The target was a precorrin-2 dehydrogenase/sirohydrochlorin ferrochelatase family protein from Sulfurihydrogenibium azorense, possibly a single domain of it.

Target sequence: MNPFPIILNIRDKKFLVIGGGKVATEKIKRLLIFTKNITILSPDLTSELKEIVDKEHLTYISQKYAPELISDYDIIIVAVNDIELQKKIYQYAKKITSYVTL

Starting antibody Fv, with VH and VL each numbered sequentially: VH: EVQLVESGGGLVKPGGSLRLSCAASGFTFSEAVMNWVRQAPGKGLEWVGRIDEKDLGDPTDYAAPVKGRFTISRDDSKNTLYLQMNSLKSEDTAVYYCTTLIFDDDERLLSEYWGQGTLVTVSS VL: QSVLTQPPSVSGAPGQRVTISCTGSSSNGIAVDSVYWYQQLPGTAPKLIIYGRNKRASGVPDRFSASKSGPSASLAITGLQAEDEADYYCQSLDFSEGLTRVFGTGTKVTVL

The predicted pose of the binder on its target:
Amino acid sequence: MNPFPIILNIRDKKFLVIGGGKVATEKIKRLLIFTKNITILSPDLTSELKEIVDKEHLTYISQKYAPELISDYDIIIVAVNDIELQKKIYQYAKKITSYVTL
Amino acid sequence: EVQLVESGGGLVKPGGSLRLSCAASGFTFSEAVMNWVRQAPGKGLEWVGRIDEKDLGDPTDYAAPVKGRFTISRDDSKNTLYLQMNSLKSEDTAVYYCTTLIFDDDERLLSEYWGQGTLVTVSS
Amino acid sequence: QSVLTQPPSVSGAPGQRVTISCTGSSSNGIAVDSVYWYQQLPGTAPKLIIYGRNKRASGVPDRFSASKSGPSASLAITGLQAEDEADYYCQSLDFSEGLTRVFGTGTKVTVL
């Protein structure tokens, strides 16, 4: 199966990153090349991610997963470690938003 | 067609207990976040609490005035949401609604459905 | 506890524009960016009209819109019609004590 690249205009897009661990940290570092319109939803963050949030003035919501928040964002990045939670978040977000990634 | 029907309201003395039910149909109940909202006569809306689907980690959250007195539960096999109310106070007098947020696949939009409400009166 | 403050009433003539503000008083938890708006016609259950920042619920006409400026959200109704006479509530999430929801104080819209 051949990948097909697309060009996505994200200038006005709001990102929600669900998770605050190492995976979330690496995804946010890559995303910051393109945008700072990023909100992080996680009870806690790695020390590295906390420093990035402070340095880049990112929005951080220190709470558990809240499905009510999904509809406020254009692009959802699911970066939690719990496989059952990851699946549920992905399936719900896929229903109600244009773009969801793991 | 989505339907929510509350029942179990009535007159109860202060300190008493009452259990409300919300019968649900027309959607996959087990996958839904369910809420209770109340409205005292002539007053505004007040959120009471929520319950996530059974498999999500933290299944309930409550408003401060009802924490420790009210318990939300669900029976997915009966498509029924419950509100157990203990240690009732006159301030708990209200119409109680159950509500849920459903994604409309055809319109690709969210809709929120509310029952008709059931009246709870706490009076000596 | 957190409060979302709305004006008690607003009024307008048919065809006019009215706006309803919703202002958070919390220092620590209310996410005004996640504001839901509800319409409650007399004697009926509330109906969701706006979710997210400005997404209309199913069947809601496009003369209803919402916006945010700083700590304040607002609902606008253009082309005001007699059937718009109702009570309107904002609602948001409060993260300060878990995941709780807060309704605004409510606004009665009167069509003159």
């Amino acid at each position: 199966m051949n990948p097909f690249p697309i060009i996505l205009n994200i200038r006005d897009k709001k990102f929600l990153v669900i998770g605050g661990g190492k995976v979330a940290t690496e995804k946010i570092k890559r995303l910051l090349i393109f945008t700072k319109n990023i909100t992080i939803l996680s009870p806690d963050l790695t020390s590295e991610l906390k420093e990035i949030v402070d340095k880049e003035h990112l929005t951080y919501i220190s709470q558990k997963y809240a499905p009510e928040l999904i509809s406020d964002y254009d692009i959802i990045i699911v970066a939690v470690n719990d496989i059952e939670l990851q699946k549920k978040i992905y399936q719900y977000a896929k229903k109600i938003t244009s773009y969801v990634t793991l | 067609e989505v339907q929510l029907v509350e029942s179990g309201g009535g007159l109860v003395k202060p300190g008493g207990s009452l259990r409300l039910s919300c019968a649900a149909s027309g959607f996959t109940f087990s996958e839904a976040v369910m809420n209770w909202v109340r409205q005292a006569p002539g007053k505004g809306l007040e959120w009471v609490g929520r319950i996530d689907e059974k498999d999500l980690g933290d299944p309930t959250d409550y408003a401060a005035p009802v924490k420790g007195r009210f318990t939300i539960s669900r029976d997915d096999s009966k498509n029924t949401l419950y509100l157990q109310m203990n240690s009732l106070k006159s301030e708990d007098t209200a119409v109680y609604y159950c509500t849920t947020l459903i994604f409309d696949d055809d319109e690709r939009l969210l809709s929120e459905y509310w029952g008709q409400g059931t009246l709870v009166t706490v009076s000596s | 506890q957190s409060v979302l403050t709305q004006p008690p009433s607003v009024s307008g003539a048919p065809g006019q524009r009215v706006t309803i503000s919703c202002t958070g008083s919390s220092s620590n938890g209310i996410a005004v960016d996640s504001v839901y708006w509800y319409q409650q016609l007399p004697g009926t259950a509330p109906k969701l009209i706006i979710y997210g920042r400005n997404k209309r619920a199913s069947g809601v006409p496009d003369r209803f819109s919402a916006s945010k400026s700083g700590p304040s959200a607002s609902l606008a109704i253009t082309g005001l019609q007699a059937e718009d006479e109702a009570d309107y509530y904002c609602q948001s999430l409060d993260f300060s004590e878990g995941l709780t929801r807060v309704f605004g104080t409510g606004t009665k819209v009167t069509v003159l």

Every structure and binding outcome here came from computational prediction, and none was measured.

The first step was VL Y36F, in CDR-L1, where Tyr36 hydrogen-bonded to the backbone of target Glu68. With this mutation, the binder was expected to bind less tightly, and the starting design remained the parent. The variant could not be placed reliably on the target. Phenylalanine keeps the ring but lacks the hydroxyl, so the hydrogen bond was probably what mattered.

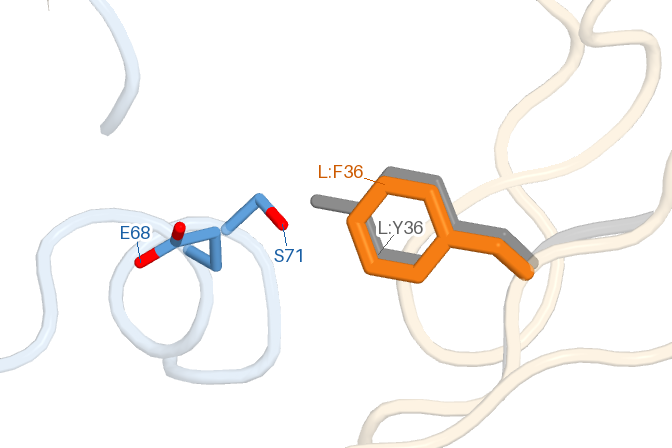
VL Y36F near target Glu68 and Ser71, with the old side chain gray, the new one orange and target residues blue. Here and below, any dashes link polar atoms that lie close in one sampled model; a bond that most other predictions lack is treated as absent in the text.

Next came VL L93F, in CDR-L3, where Leu93 lay against target Leu69. The variant's predicted engagement with the target intensified, and it became the parent. Phe93 reached both Glu68 and Leu69, suggesting that the larger ring covered this short helix more fully. Elsewhere, VL Arg53 gained contacts with target Lys14 and Asp72, and VH Asp58 gained a backbone hydrogen bond to Lys64. Some contacts were lost, including the bond from VL Ser34 to Asp72.

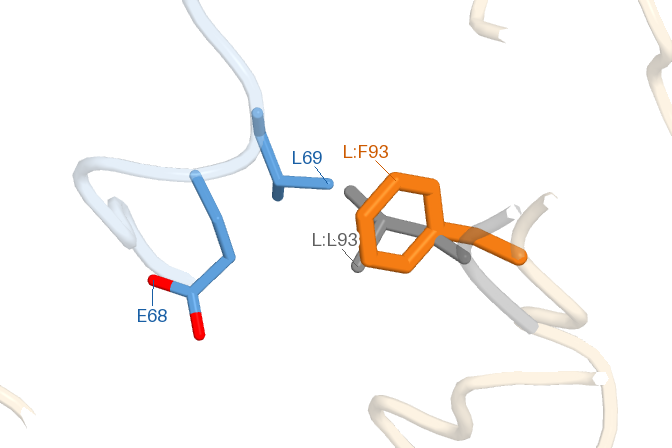
VL L93F with target Glu68 and Leu69.

The third step combined VH V33A + VL Y36F + VL F93S. VH Val33, in CDR-H1, rested on target Pro67, VL Tyr36 bonded to Ser71 and the Glu68 backbone, and VL Phe93 covered Glu68 and Leu69. Predicted affinity fell far below the parent's, and no dependable binding arrangement emerged. Removing nonpolar bulk and a hydroxyl around the same helix probably undermined the interface, though the mutations' shares could not be separated.

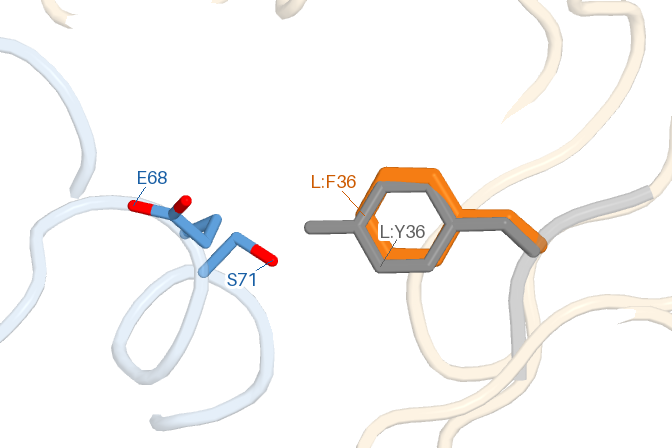
VL Y36F, overlaid on the parent's pose, with target Glu68 and Ser71.

VH V33R + VH L56Y + VL Y36N again changed the residues touching target Pro67, Glu68 and Ser71, along with VH Leu56, which leaned on Lys88 from CDR-H2. When these mutations were made, modelled binding went down, and the variant's position was uncertain. Asparagine may have been too short to replace the tyrosine's bonds, and arginine may have fitted poorly against proline, but neither was tested alone.

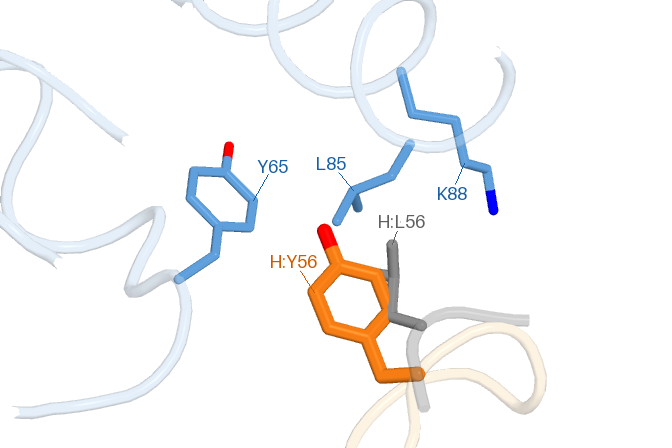
VH L56Y with target Tyr65, Leu85 and Lys88.

In VH F103L + VH R108S + VL Y36H, two CDR-H3 residues changed together with VL Tyr36, the partner of target Glu68 and Ser71. VH Phe103 lay across target Lys95 and Ile96, and VH Arg108 bonded to the Lys95 backbone. With this set, the binder was expected to bind far less tightly, and its contacts could not be read with confidence. All the replacements were smaller, so lost reach was a plausible cause, without any single one being to blame for certain.

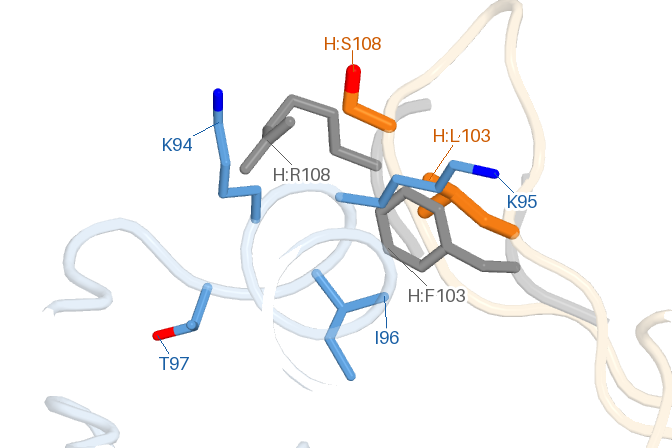
VH F103L + VH R108S with target Lys94, Lys95, Ile96 and Thr97.

VH L56F altered only the CDR-H2 leucine beside target Lys88. Engagement likely remained steady, and the parent was kept. The ring spread over target Glu84, Leu85 and Lys88, but Lys88 lost its salt bridges to VH Glu53 and Asp55 while gaining one to VH Asp52. The wider packing and the rearranged charges may have cancelled out.

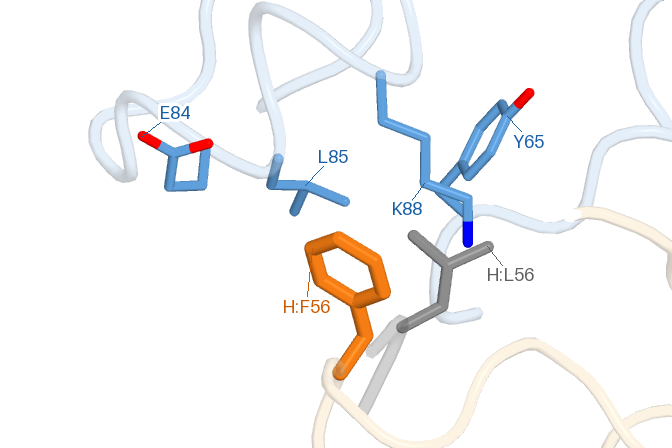
VH L56F with target Tyr65, Glu84, Leu85 and Lys88.

VH R50S replaced a CDR-H2 arginine that formed a salt bridge with target Glu68 but also sat near the positive charge of Lys64. Predicted affinity dropped sharply relative to the parent, and the complex could not be modelled with confidence. The bridge to Glu68, which a short neutral serine cannot supply, apparently outweighed any repulsion from Lys64.

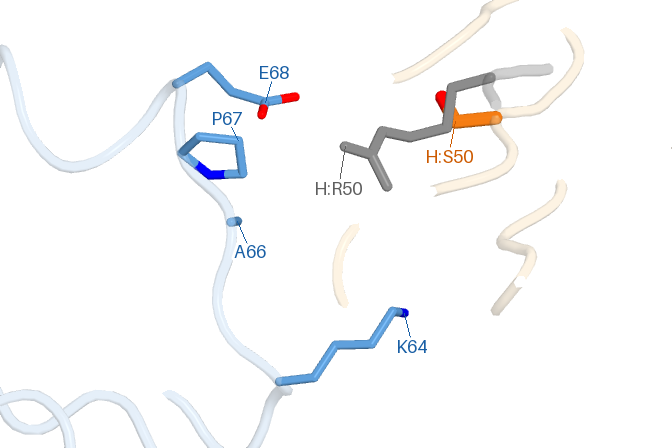
VH R50S with target Lys64, Ala66, Pro67 and Glu68.

The following step was VH L110Y, at a CDR-H3 leucine that only grazed target Ser71 and Tyr92. Computed binding stayed about where it was, so the mutation was not carried forward. Tyr110 settled against Ser71 and hydrogen-bonded to Tyr92. The contacts did not explain why this brought no gain.

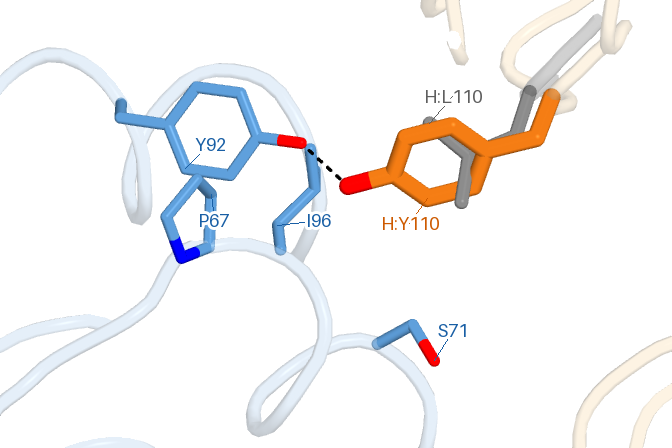
VH L110Y with target Pro67, Ser71, Tyr92 and Ile96.

VL F93A returned to the CDR-L3 ring covering target Glu68 and Leu69. With alanine there, the binder was expected to bind much less tightly, and no trustworthy placement was found. The single mutations now ranked phenylalanine above leucine and alanine well below phenylalanine, which suggested that this position needed hydrophobic bulk.

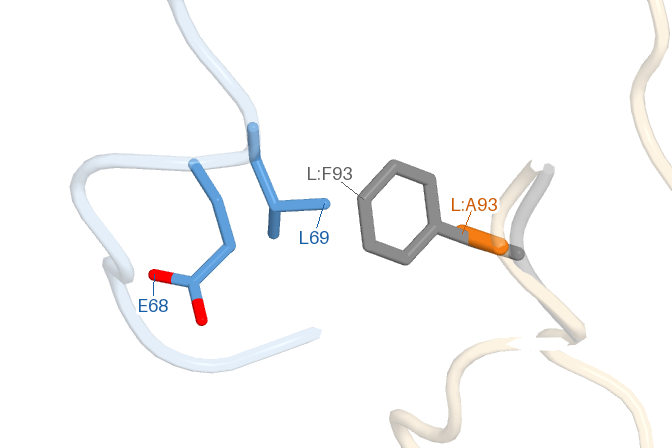
VL F93A, overlaid on the parent's pose, with target Glu68 and Leu69.

VH D105E lengthened a CDR-H3 aspartate that had no consistent contact with the target. The variant's predicted engagement held steady, and the parent stayed. Glu105 reached target Lys95 to form a salt bridge, while VH Asp58 lost its backbone bond to Lys64. The exchange may have been even, or the new bridge may have been worth little in competition with water.

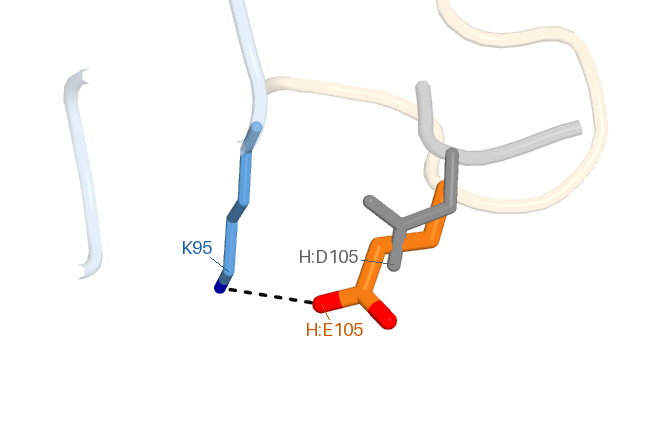
VH D105E with target Lys95.

Then came VH D58S + VH L110F + VL R53I. VH Asp58 had a backbone bond to target Lys64, and VH Leu110 brushed Ser71 and Tyr92. VL Arg53, in CDR-L2, touched Lys14, had a backbone bond to Asp72 and formed salt bridges with Asp72 and Asp74. Modelled affinity decreased relative to the parent. VH Phe110 met Ser71 and Ile96, but VH Ser58 made no lasting contact and VL Ile53 kept only the backbone bond. Losing the positive charge facing the target's aspartates was a likely contributor, although it was not isolated.

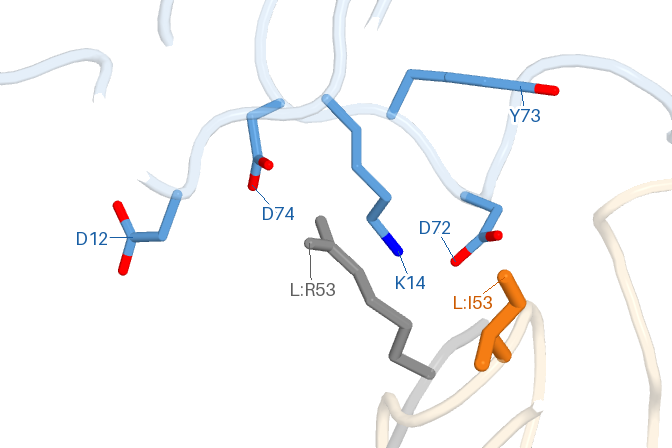
VL R53I with target Asp12, Lys14, Asp72, Tyr73 and Asp74.

VL D33H changed a CDR-L1 aspartate that lay at the edge of contact with target Lys14 and Asp72. Predicted binding went up, and this variant became the parent. His33 sat against Leu69 and Asp72 and hydrogen-bonded to the Leu69 backbone. Its neighbors engaged too, VL Val32 with Thr59 and VL Ser34 with Asp72, though the salt bridges from VL Arg53 to Asp72 and from VH Asp55 to Lys88 were lost. Removing a negative charge beside Asp72 probably let the loop settle onto the target.

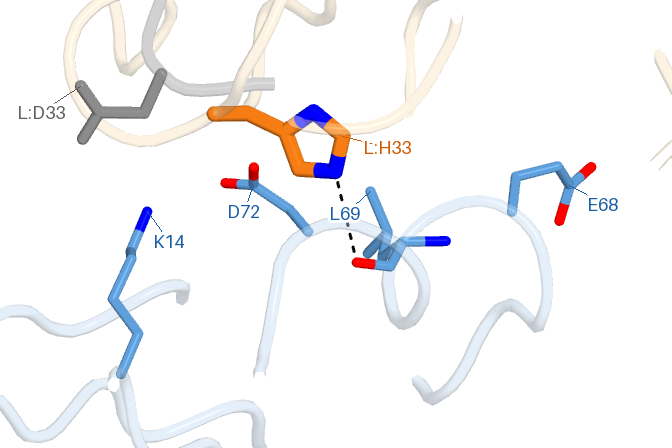
VL D33H with target Lys14, Glu68, Leu69 and Asp72.

VH N35W put a large ring in place of a CDR-H1 asparagine that scarcely reached target Glu68. With it, the binder was expected to bind about as tightly, and the parent was retained. Trp35 and VH Leu101 both pressed against Glu68, and VH Asp55 regained its bridge to Lys88. There was evidently room for the ring, but why the added contacts gave no benefit was unclear.

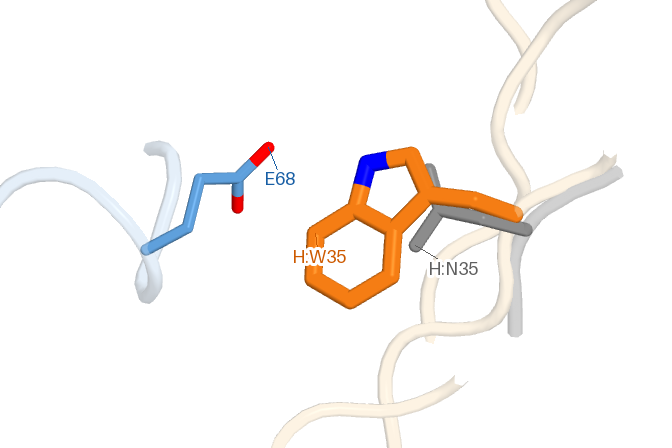
VH N35W with target Glu68.

The next step was VL V32R + VL S34E + VL L99F. In CDR-L1, Val32 lay on target Thr59 and Ile61, and Ser34 hydrogen-bonded to Asp72. In CDR-L3, Leu99 touched Leu69 and had a backbone bond to Gln63. Engagement likely faded, and the set was dropped. Arg32 kept only Thr59, and Phe99 only Leu69. Glu34 bonded to the backbone of target Ile70, Ser71 and Asp72, while VL His33 lost its hold on Leu69. An acid beside Asp72 and the lost packing on Ile61 may both have been costly.

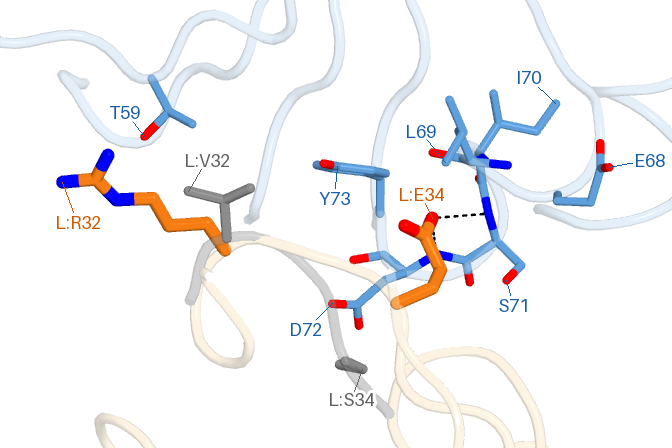
VL S34E + VL V32R with target Thr59, Glu68, Leu69, Ile70, Ser71, Asp72 and Tyr73.

VL F95R replaced a CDR-L3 ring that lay on target Ile61, Gln63 and Leu69 and had a backbone bond to Gln63. Computed affinity fell steeply relative to the parent, and the variant had no convincing position on the target. A charged, flexible side chain was probably a poor match for the hydrophobic patch formed by Ile61 and Leu69.

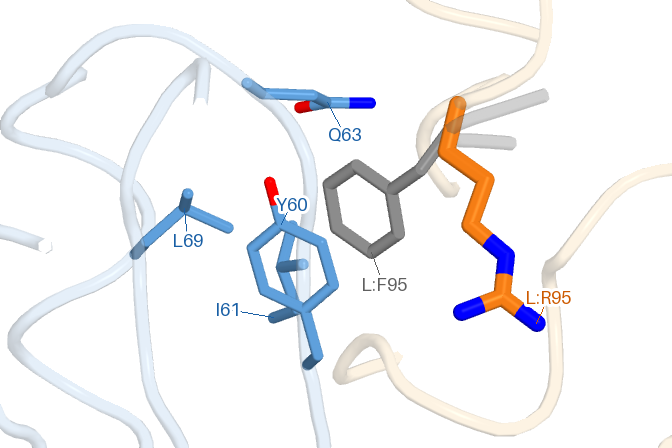
VL F95R with target Tyr60, Ile61, Gln63 and Leu69.

VL A57Q + VL L99F + VL R101K followed. Ala57, in CDR-L2, had no stable target contact. Neither did Arg101, in CDR-L3, although it had bridged to target Glu68 in the starting design. Leu99 touched Leu69 and bonded to Gln63 through the backbone. Predicted binding went up, and the variant became the parent. Phe99 covered Gln63, Ala66 and Leu69, Lys101 lay against Glu68, and Gln57 stayed clear of the target. VL His33 shifted from Leu69 and Asp72 to Ile61. Fuller packing by CDR-L3 was a plausible reason, but no mutation could be credited alone, and L99F had also been part of a set predicted to weaken binding.

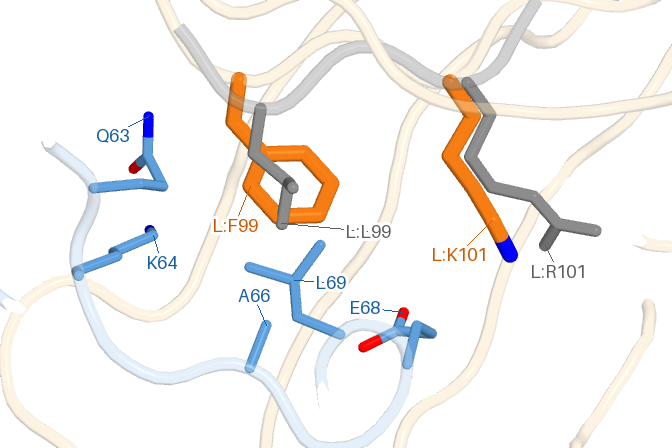
VL L99F + VL R101K with target Gln63, Lys64, Ala66, Glu68 and Leu69.

This variant was the best overall, carrying VL D33H + A57Q + L93F + L99F + R101K with VH unchanged. It was predicted to bind far better than the starting design, with moderate confidence in the modelled interface.

Final sequence: VH: EVQLVESGGGLVKPGGSLRLSCAASGFTFSEAVMNWVRQAPGKGLEWVGRIDEKDLGDPTDYAAPVKGRFTISRDDSKNTLYLQMNSLKSEDTAVYYCTTLIFDDDERLLSEYWGQGTLVTVSS VL: QSVLTQPPSVSGAPGQRVTISCTGSSSNGIAVHSVYWYQQLPGTAPKLIIYGRNKRQSGVPDRFSASKSGPSASLAITGLQAEDEADYYCQSFDFSEGFTKVFGTGTKVTVL

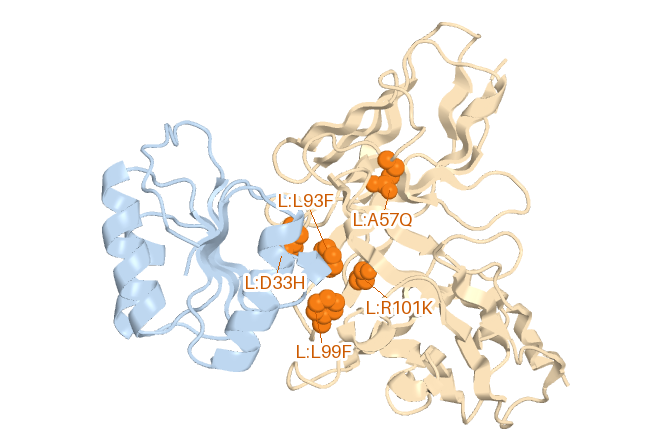
The final complex, with the target pale blue, the binder pale orange and side chains that differ from the start shown as orange spheres.

Overall, the predictions favored a binder centered on the target's short helix of Pro67, Glu68 and Leu69, together with nearby Ile61. Aromatic rings at VL 93 and 95 suited the nonpolar surface there, and the best design added another at VL 99. Target Glu68 was best served by arginine at VH 50 for its charge and tyrosine at VL 36 for its backbone. Near the acidic Asp72 and Asp74, the favored design had histidine rather than aspartate at VL 33 and kept arginine at VL 53. VH Glu53, Asp55 and Leu56 held target Lys88, and VH Phe103 covered Lys95 and Ile96, though the need for these was less directly tested.

The predictions argued against shrinking VL Phe93, putting a charge in place of VL Phe95, or removing the VL Tyr36 hydroxyl or the VH Arg50 side chain, and more tentatively against placing acids near target Asp72. Larger side chains at VH 35, 56, 105 and 110 added contacts without improving predicted binding when tried alone.